Designing a minibinder against a phosphohistidine phosphatase

The target, a phosphohistidine phosphatase from Actinomycetes: MRDRQRRLVTVRHAKSDRTAEVADHDRPLAARGRREAPSAGRWLREHEGPVDLVRCSTAVRARETGELLLPELAAAARVEHEPRLYGADIGELLALVRELPDEDRTVLLIAHNPGLEELVTLLTGTSVELKTSGIAVLSAPGGWSDADAGWASLESHVTPRPSETS

The starting binder, 67 residues long: MVKMTYAIRLKFRIKAMIRRGDSGGLRALVEEQRDYLRAQRDRPDIDPDARFYYELRLRRAEERLRQ

In silico complex, binder last:
């Protein structure tokens, strides 16, 4: 029986359309965000590999980020949309992490700032600036239910962007 | 041992007081949290995601203080 390291991948949704005249939950991605979101998926494919579960906020901008990111992953992942991720604070995010199924070794959260930055800071002790489509990868030797301050190490912090075209 | 932002530490202090049943000073900490949240929401260049987050949390803090 192999050691069951847990990997928590956090992705801040891609850039949203600030000019849309809709409820905040329904704000879509901006054109730039649609161009950038696939790069997050490609980065994960190349550097992280398979993801067992994607837990995605119900906000339109988060769901659209997932729709653009997921086809780029190394393998199909189980996707669950979670309304509690929308506008979640540190306490709500920590509870959600602690609830994750033991069998899911690598979990991707697609959610929002500042909650995601606070979660990364709490779990790793390292402050990061998580830009739109930005990724922080955390690894922990313990189970999800053990998540608390200092539970994880920050393995990667990147902001993937499309390659420039000529 | 771990670095925590002011906001995280404040949230943690409030949670700890509630967990141990210590109501002395809890209102003052929630007032401090409200003031922080209001200051963050009112930053001039605030990202819309952050403004929504702080607005939501500010409303909750204000509701708690109105009990």
């Amino acid at each position: 029986m192999r050691d069951r390291q847990r990997r928590l991948v956090t992705v801040r949704h891609a850039k949203s359309d600030r000019t849309a005249e809709v409820a905040d939950h329904d704000r879509p991605l901006a054109a730039r965000g649609r161009r950038e979101a696939p790069s997050a998926g490609r980065w994960l494919r190349e550097h992280e590999g398979p993801v067992d579960l994607v837990r995605c906020s119900t906000a339109v901008r988060a769901r659209e980020t997932g729709e653009l990111l997921l086809p780029e992953l190394a393998a199909a992942a189980r996707v669950e949309h979670e309304p509690r991720l929308y506008g979640a604070d540190i306490g709500e995010l920590l509870a959600l992490v602690r609830e994750l199924p033991d069998e899911d070794r690598t979990v991707l959260l697609i959610a929002h700032n500042p909650g995601l930055e606070e979660l990364v800071t709490l779990l790793t002790g390292t402050s990061v600036e998580l830009k739109t489509s930005g990724i922080a990868v955390l690894s922990a030797p313990g189970g999800w239910s053990d998540a608390d301050a200092g539970w994880a190490s920050l393995e990667s912090h990147v902001t993937p962007r499309p390659s420039e075209t000529s | 041992m771990v670095k925590m932002t002011y906001a995280i530490r404040l949230k943690f202090r409030i949670k700890a007081m509630i967990r141990r049943g210590d109501s002395g000073g809890l209102r003052a900490l929630v007032e401090e949290q409200r003031d922080y949240l209001r200051a963050q929401r009112d930053r001039p260049d605030i990202d819309p995601d952050a403004r929504f987050y702080y607005e939501l949390r500010l409303r909750r803090a204000e509701e708690r203080l109105r009990q």

The site had a basic side and an acidic side. On the basic side, binder D47, in the loop before helix 3, paired with target R12 and R18, while binder D49 engaged target H13, R27 and R61. Helix 3 then laid F52, Y53 and Y54 across the surface around target Y86 and P114, and its R57 and R60 reached the acidic side, formed by target D89 and E92. Binder helix 1 covered the hydrophobic target residues I90 and L122.

All structures and binding outcomes described here were computed, not measured. Each candidate was made from the running best, initially the starting binder.

1. Predicted affinity after P48A and D49T stood below that of the running best. At the start of binder helix 3, P48 had rested against target R18, and D49 had hydrogen-bonded to target H13 and formed salt bridges with R27 and R61. The mutant bound in a different pose, with A48 making no lasting contact and T49 lying against target T58, R63 and H81. Losing the negative charge may have released the binder from the basic pocket, although the two mutations were not separated.

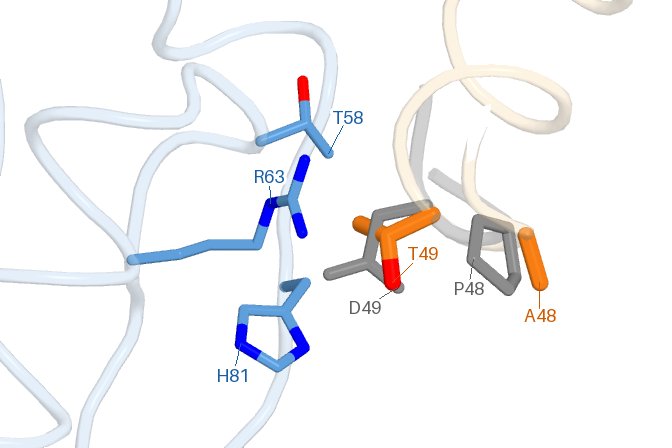
D49T and P48A near target T58, R63 and H81, with the old binder overlaid on the new pose; old side chains are gray, new ones orange and target residues blue. The close-ups each come from a single predicted structure, whose polar contacts are dashed; the text goes by what most predictions agree on, which may be fewer bonds.

2. The K11R and D49R variant was assessed, and the computed verdict was strongly detrimental. In binder helix 1, K11 had paired with target D89 and leaned on I90. Arginine preserved that charge, but at binder position 49 it reversed the charge facing target R27 and R61. No reliable pose emerged. Repulsion in the pocket was the likelier cause, though K11R could not be cleared.

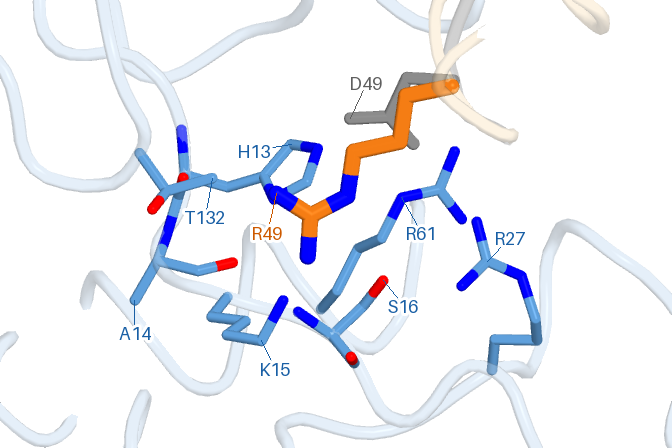
D49R overlaid on the earlier pose, with target residues including H13, S16, R27 and R61.

3. The binder was modified through D49L alone, and its predicted affinity fell sharply. Leucine is branched like aspartate, but it could supply neither the hydrogen bond to target H13 nor the salt bridges to R27 and R61, and the complex could not be modelled with confidence. This candidate isolated position 49 and suggested that the pocket needed the carboxylate, with a similar shape being insufficient.

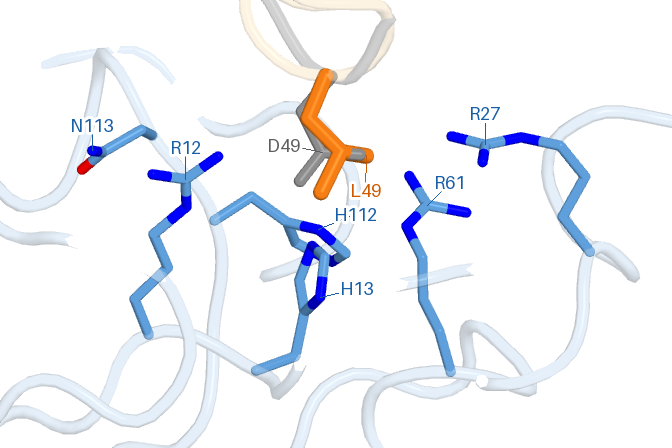
D49L overlaid on the earlier pose, among target R12, H13, R27, R61, H112 and N113.

4. The next candidate carried K3R and D47M, and the prediction was severely destabilizing for binding. K3, in binder helix 1, had no persistent partner, whereas D47 had formed salt bridges from its loop to target R12 and R18. The mutant's placement was uncertain, so its contacts could not be read. The more plausible explanation was that neutral methionine left those arginines without a countercharge.

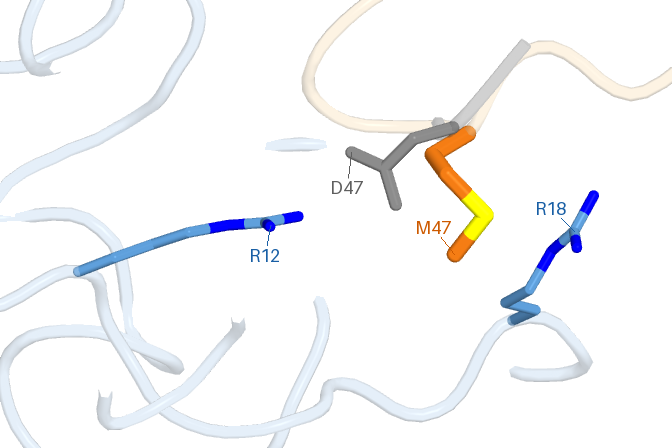
D47M beside target R12 and R18.

5. The M4Q mutant looked like a wash in the predictions. M4, in binder helix 1, had only grazed target T121. Glutamine formed a hydrogen bond to target E117, and binder F12 gained packing against target I90 and L122. These additions brought no clear benefit, perhaps because a surface hydrogen bond largely replaces one made with water. The mutation was not kept.

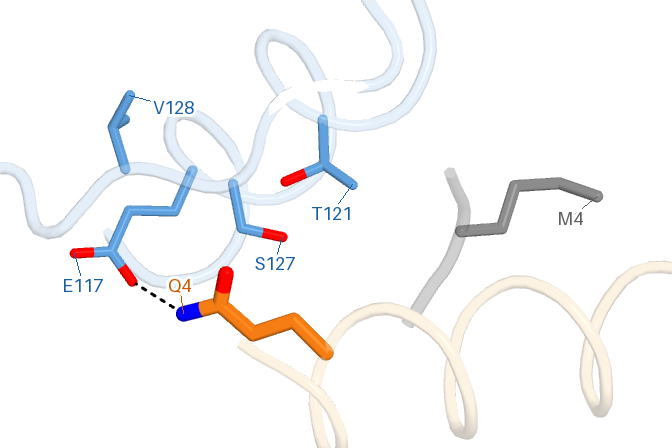
M4Q with target E117, T121, S127 and V128, the old binder overlaid on the new pose.

6. Applied to this binder, I8S was predicted to be detrimental to binding. I8 had extended from helix 1 to pack against target L122, while the small, polar serine merely brushed target I90 and E118. Binder F12 picked up a contact with target I90, which evidently did not compensate. This patch appeared to reward hydrophobic bulk.

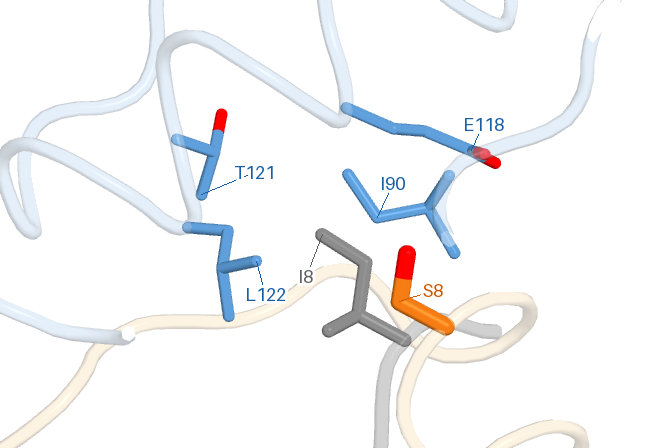
I8S with target I90, E118, T121 and L122.

7. Modelled affinity after I8R and F52I came out below that of the running best. Binder position 8 exchanged target L122 for I90, and position 52, in helix 3, kept target D24 but lost Y86. Binder D49 also switched a salt bridge from target R27 to R12, and binder Y54 came away from target P114. Both mutations removed a hydrophobic contact, so either could have been responsible.

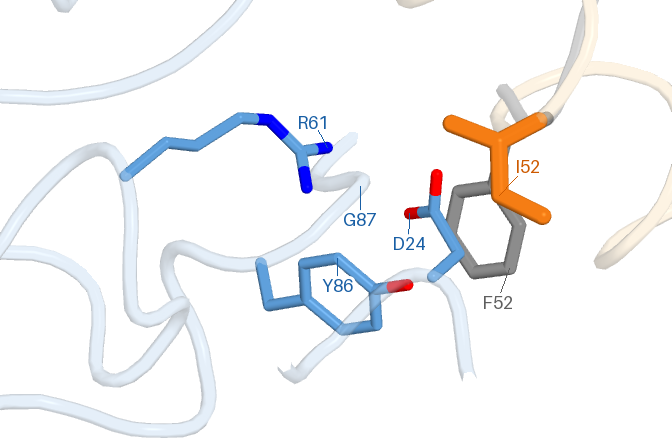
F52I with target D24, R61, Y86 and G87.

8. For the Y54F and R57L variant, the computed verdict was detrimental. In binder helix 3, Y54 had sat against target P114, and R57 had hydrogen-bonded to the backbone of target G87 while pairing with D89 and E92. The mutant had no dependable pose. Phenylalanine retained a ring, whereas leucine could make none of arginine's polar contacts, which made R57L the stronger suspect without proving it.

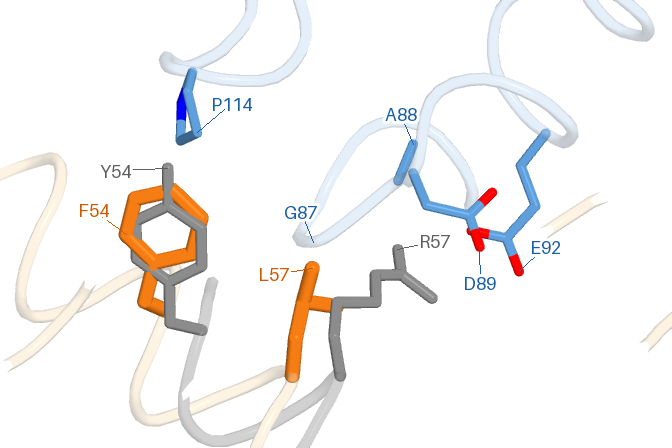
R57L and Y54F with target G87, A88, D89, E92 and P114.

9. With D49Q and F52L introduced, the binder's expected affinity dropped steeply, and its position on the target became uncertain. Glutamine could still form hydrogen bonds, but it lacked the charge that had matched target R27 and R61. Leucine removed the ring that had lain against target D24 and Y86. The result fitted a need for negative charge at binder position 49, though F52L may have contributed.

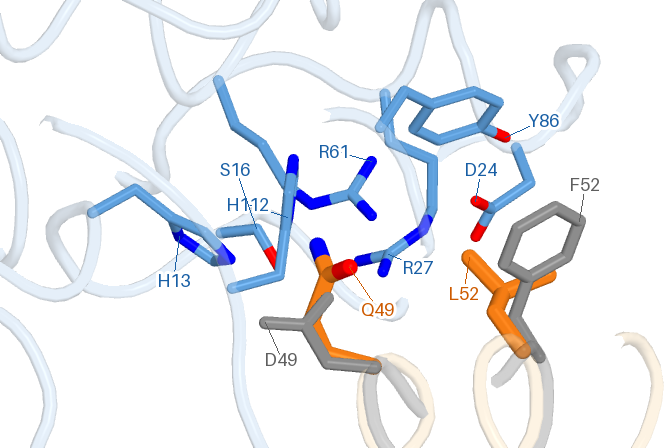
D49Q and F52L overlaid on the earlier pose, with target residues including H13, D24, R27, R61 and Y86.

10. This candidate combined K3R with D47T and was computed to be strongly destabilizing for binding. Again no trustworthy pose was found. Threonine is smaller and more polar than the methionine tried earlier, yet it was equally unable to form salt bridges with target R12 and R18. That pointed to the charge of binder D47, with the caveat that K3R accompanied both replacements.

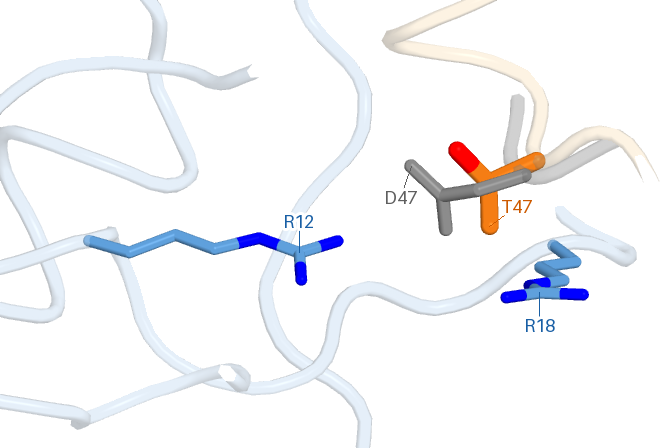
D47T beside target R12 and R18.

11. The R57H mutant looked like a large improvement in predicted binding and became the running best. Histidine kept the hydrogen bond to the backbone of target G87 and the packing against D89, but gave up the salt bridges to D89 and E92. Meanwhile binder L56 settled onto target G87, and binder F12 onto target L122. The compact ring may have let both helices sit more snugly, a gain that could outweigh exposed salt bridges from a long, flexible side chain.

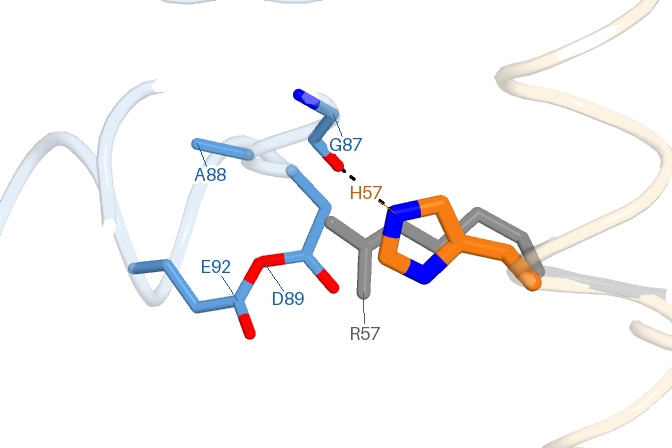
R57H with target G87, A88, D89 and E92.

12. Applied to the binder now carrying H57, A50G and L56Q were predicted to weaken binding. In helix 3, A50 had lightly touched target N113 and P114, and glycine retained only a faint contact with P114. Q56 replaced leucine's packing against target G87 with a hydrogen bond to its backbone. Binder K11 also lost target I90, and binder D47 lost target R18. Glycine may have loosened the helix, or the polar contact may have been a poor trade for packing.

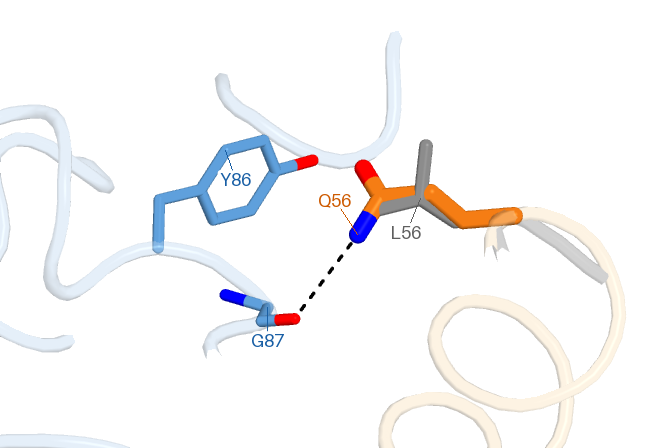
L56Q beside target Y86 and G87.

13. Computed affinity after M4Q, now tried alongside H57, stood level with that of the running best, which was retained. Here binder M4 had packed against target E117, and glutamine only skimmed E117 and T121. Similar outcomes in two backgrounds suggested that little depended on the choice between these side chains.

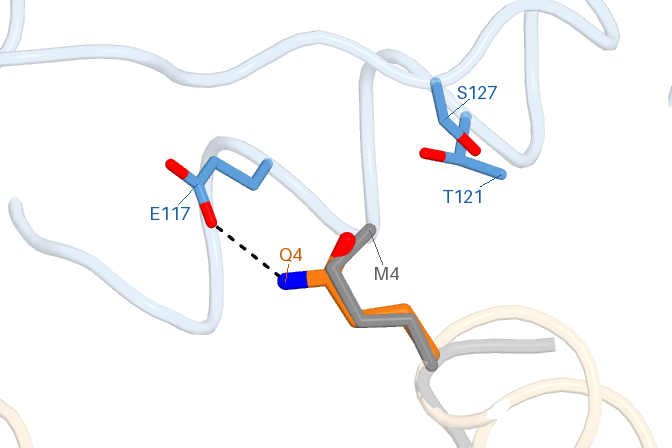
M4Q with target E117, T121 and S127.

14. The F52D variant was evaluated, and the predicted verdict was highly detrimental. The binder's phenyl ring had covered target D24 and Y86. Aspartate formed salt bridges with target R18 and R27 but sat close to the like charge of D24. Target R18 also left binder D47 for D49 and the backbone of P48. Lost aromatic packing and local repulsion probably outweighed the new ion pairs.

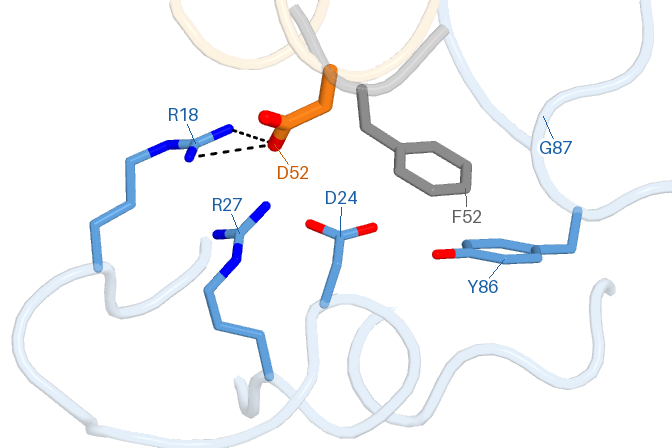
F52D with target R18, D24, R27, Y86 and G87.

15. The binder was altered through M1S and D49Y, and its modelled affinity fell a long way. The N-terminal residue lost a marginal contact with target S127. The pose changed, and binder position 49 abandoned target H13, R27 and R61 for T58, R63 and H81, as it had with threonine. A bulky, neutral tyrosine presumably could not hold the binder in the basic pocket.

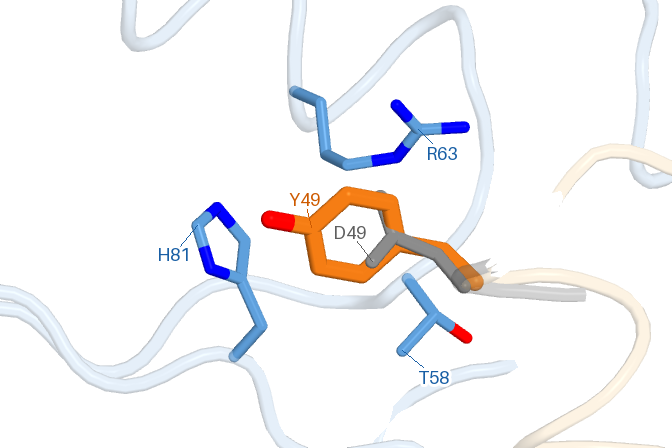
D49Y near target T58, R63 and H81, the old binder overlaid on the new pose.

16. A candidate pairing M1S with F52K was predicted to be destabilizing for binding. Binder S1 made a backbone hydrogen bond with target S127. K52 stayed against target D24 without forming a salt bridge and lost Y86, while binder L56 lifted off target G87. Although M1S was not isolated, the loss of Y86 echoed the isoleucine and aspartate variants and suggested that the ring mattered more than charge.

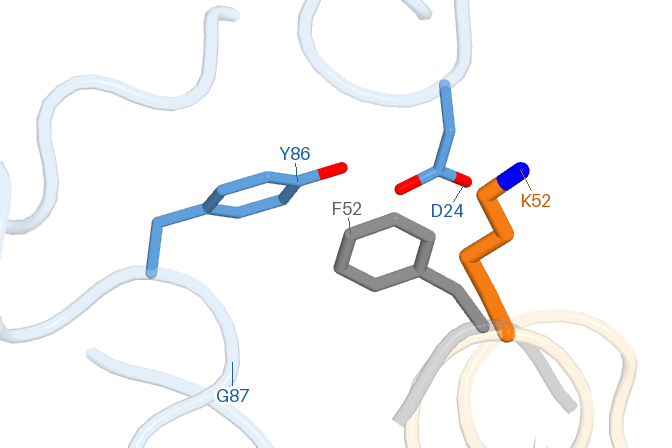
F52K with target D24, Y86 and G87.

17. The T5E and K11Y mutant looked like an improvement in computed binding, and both mutations were carried forward. In helix 1 of the running best, T5 had lacked a stable contact and K11 had rested on target I90. E5 only brushed target T121 and S127, but Y11 spread over target D89, I90 and G91 and hydrogen-bonded to D89. That broader fit offered a plausible explanation, although neither mutation was tested alone.

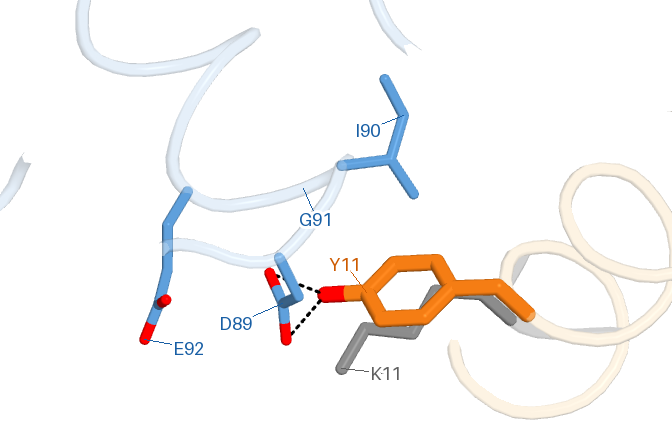
K11Y with target D89, I90, G91 and E92.

The best design overall carried T5E, K11Y and R57H. Its interface was modelled with confidence, and it was predicted to bind far better than the starting binder.

Its sequence: MVKMEYAIRLYFRIKAMIRRGDSGGLRALVEEQRDYLRAQRDRPDIDPDARFYYELHLRRAEERLRQ

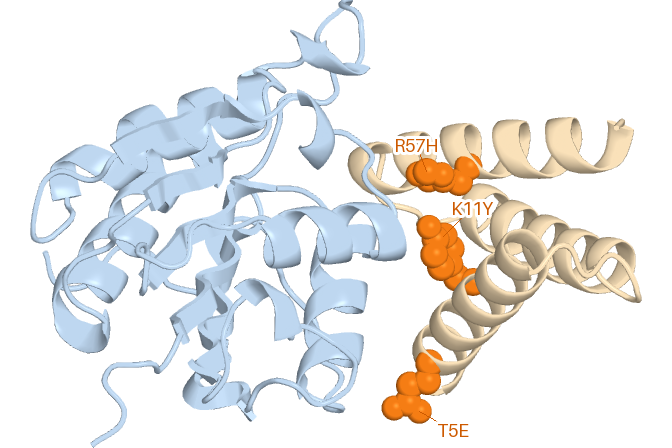
The final complex, with the target pale blue, the binder pale orange and the side chains changed by T5E, K11Y and R57H as orange spheres.

The predictions favored an acidic anchor on the target's basic side, with binder D49 against target H13, R27 and R61, and binder D47 against target R12 and R18. Every candidate that replaced either aspartate fared worse and shifted or lost its pose, though only D49 was tested alone. Beside this anchor they favored an aromatic F52 on target Y86, with binder Y53 and Y54 covering target P114 and binder L56 on target G87.

Toward the acidic side, the predictions favored close packing combined with hydrogen bonding. Binder position 57 did better with histidine than with arginine, Y11 was favored together with E5, and R60 kept its salt bridge to target E92. Hydrophobic I8 and F12 completed the binder's interface around target I90, T121 and L122, while position 4 accepted methionine or glutamine. The changes to avoid, by these predictions, were removing the anchor's negative charges, replacing the ring at position 52 and making position 8 small and polar.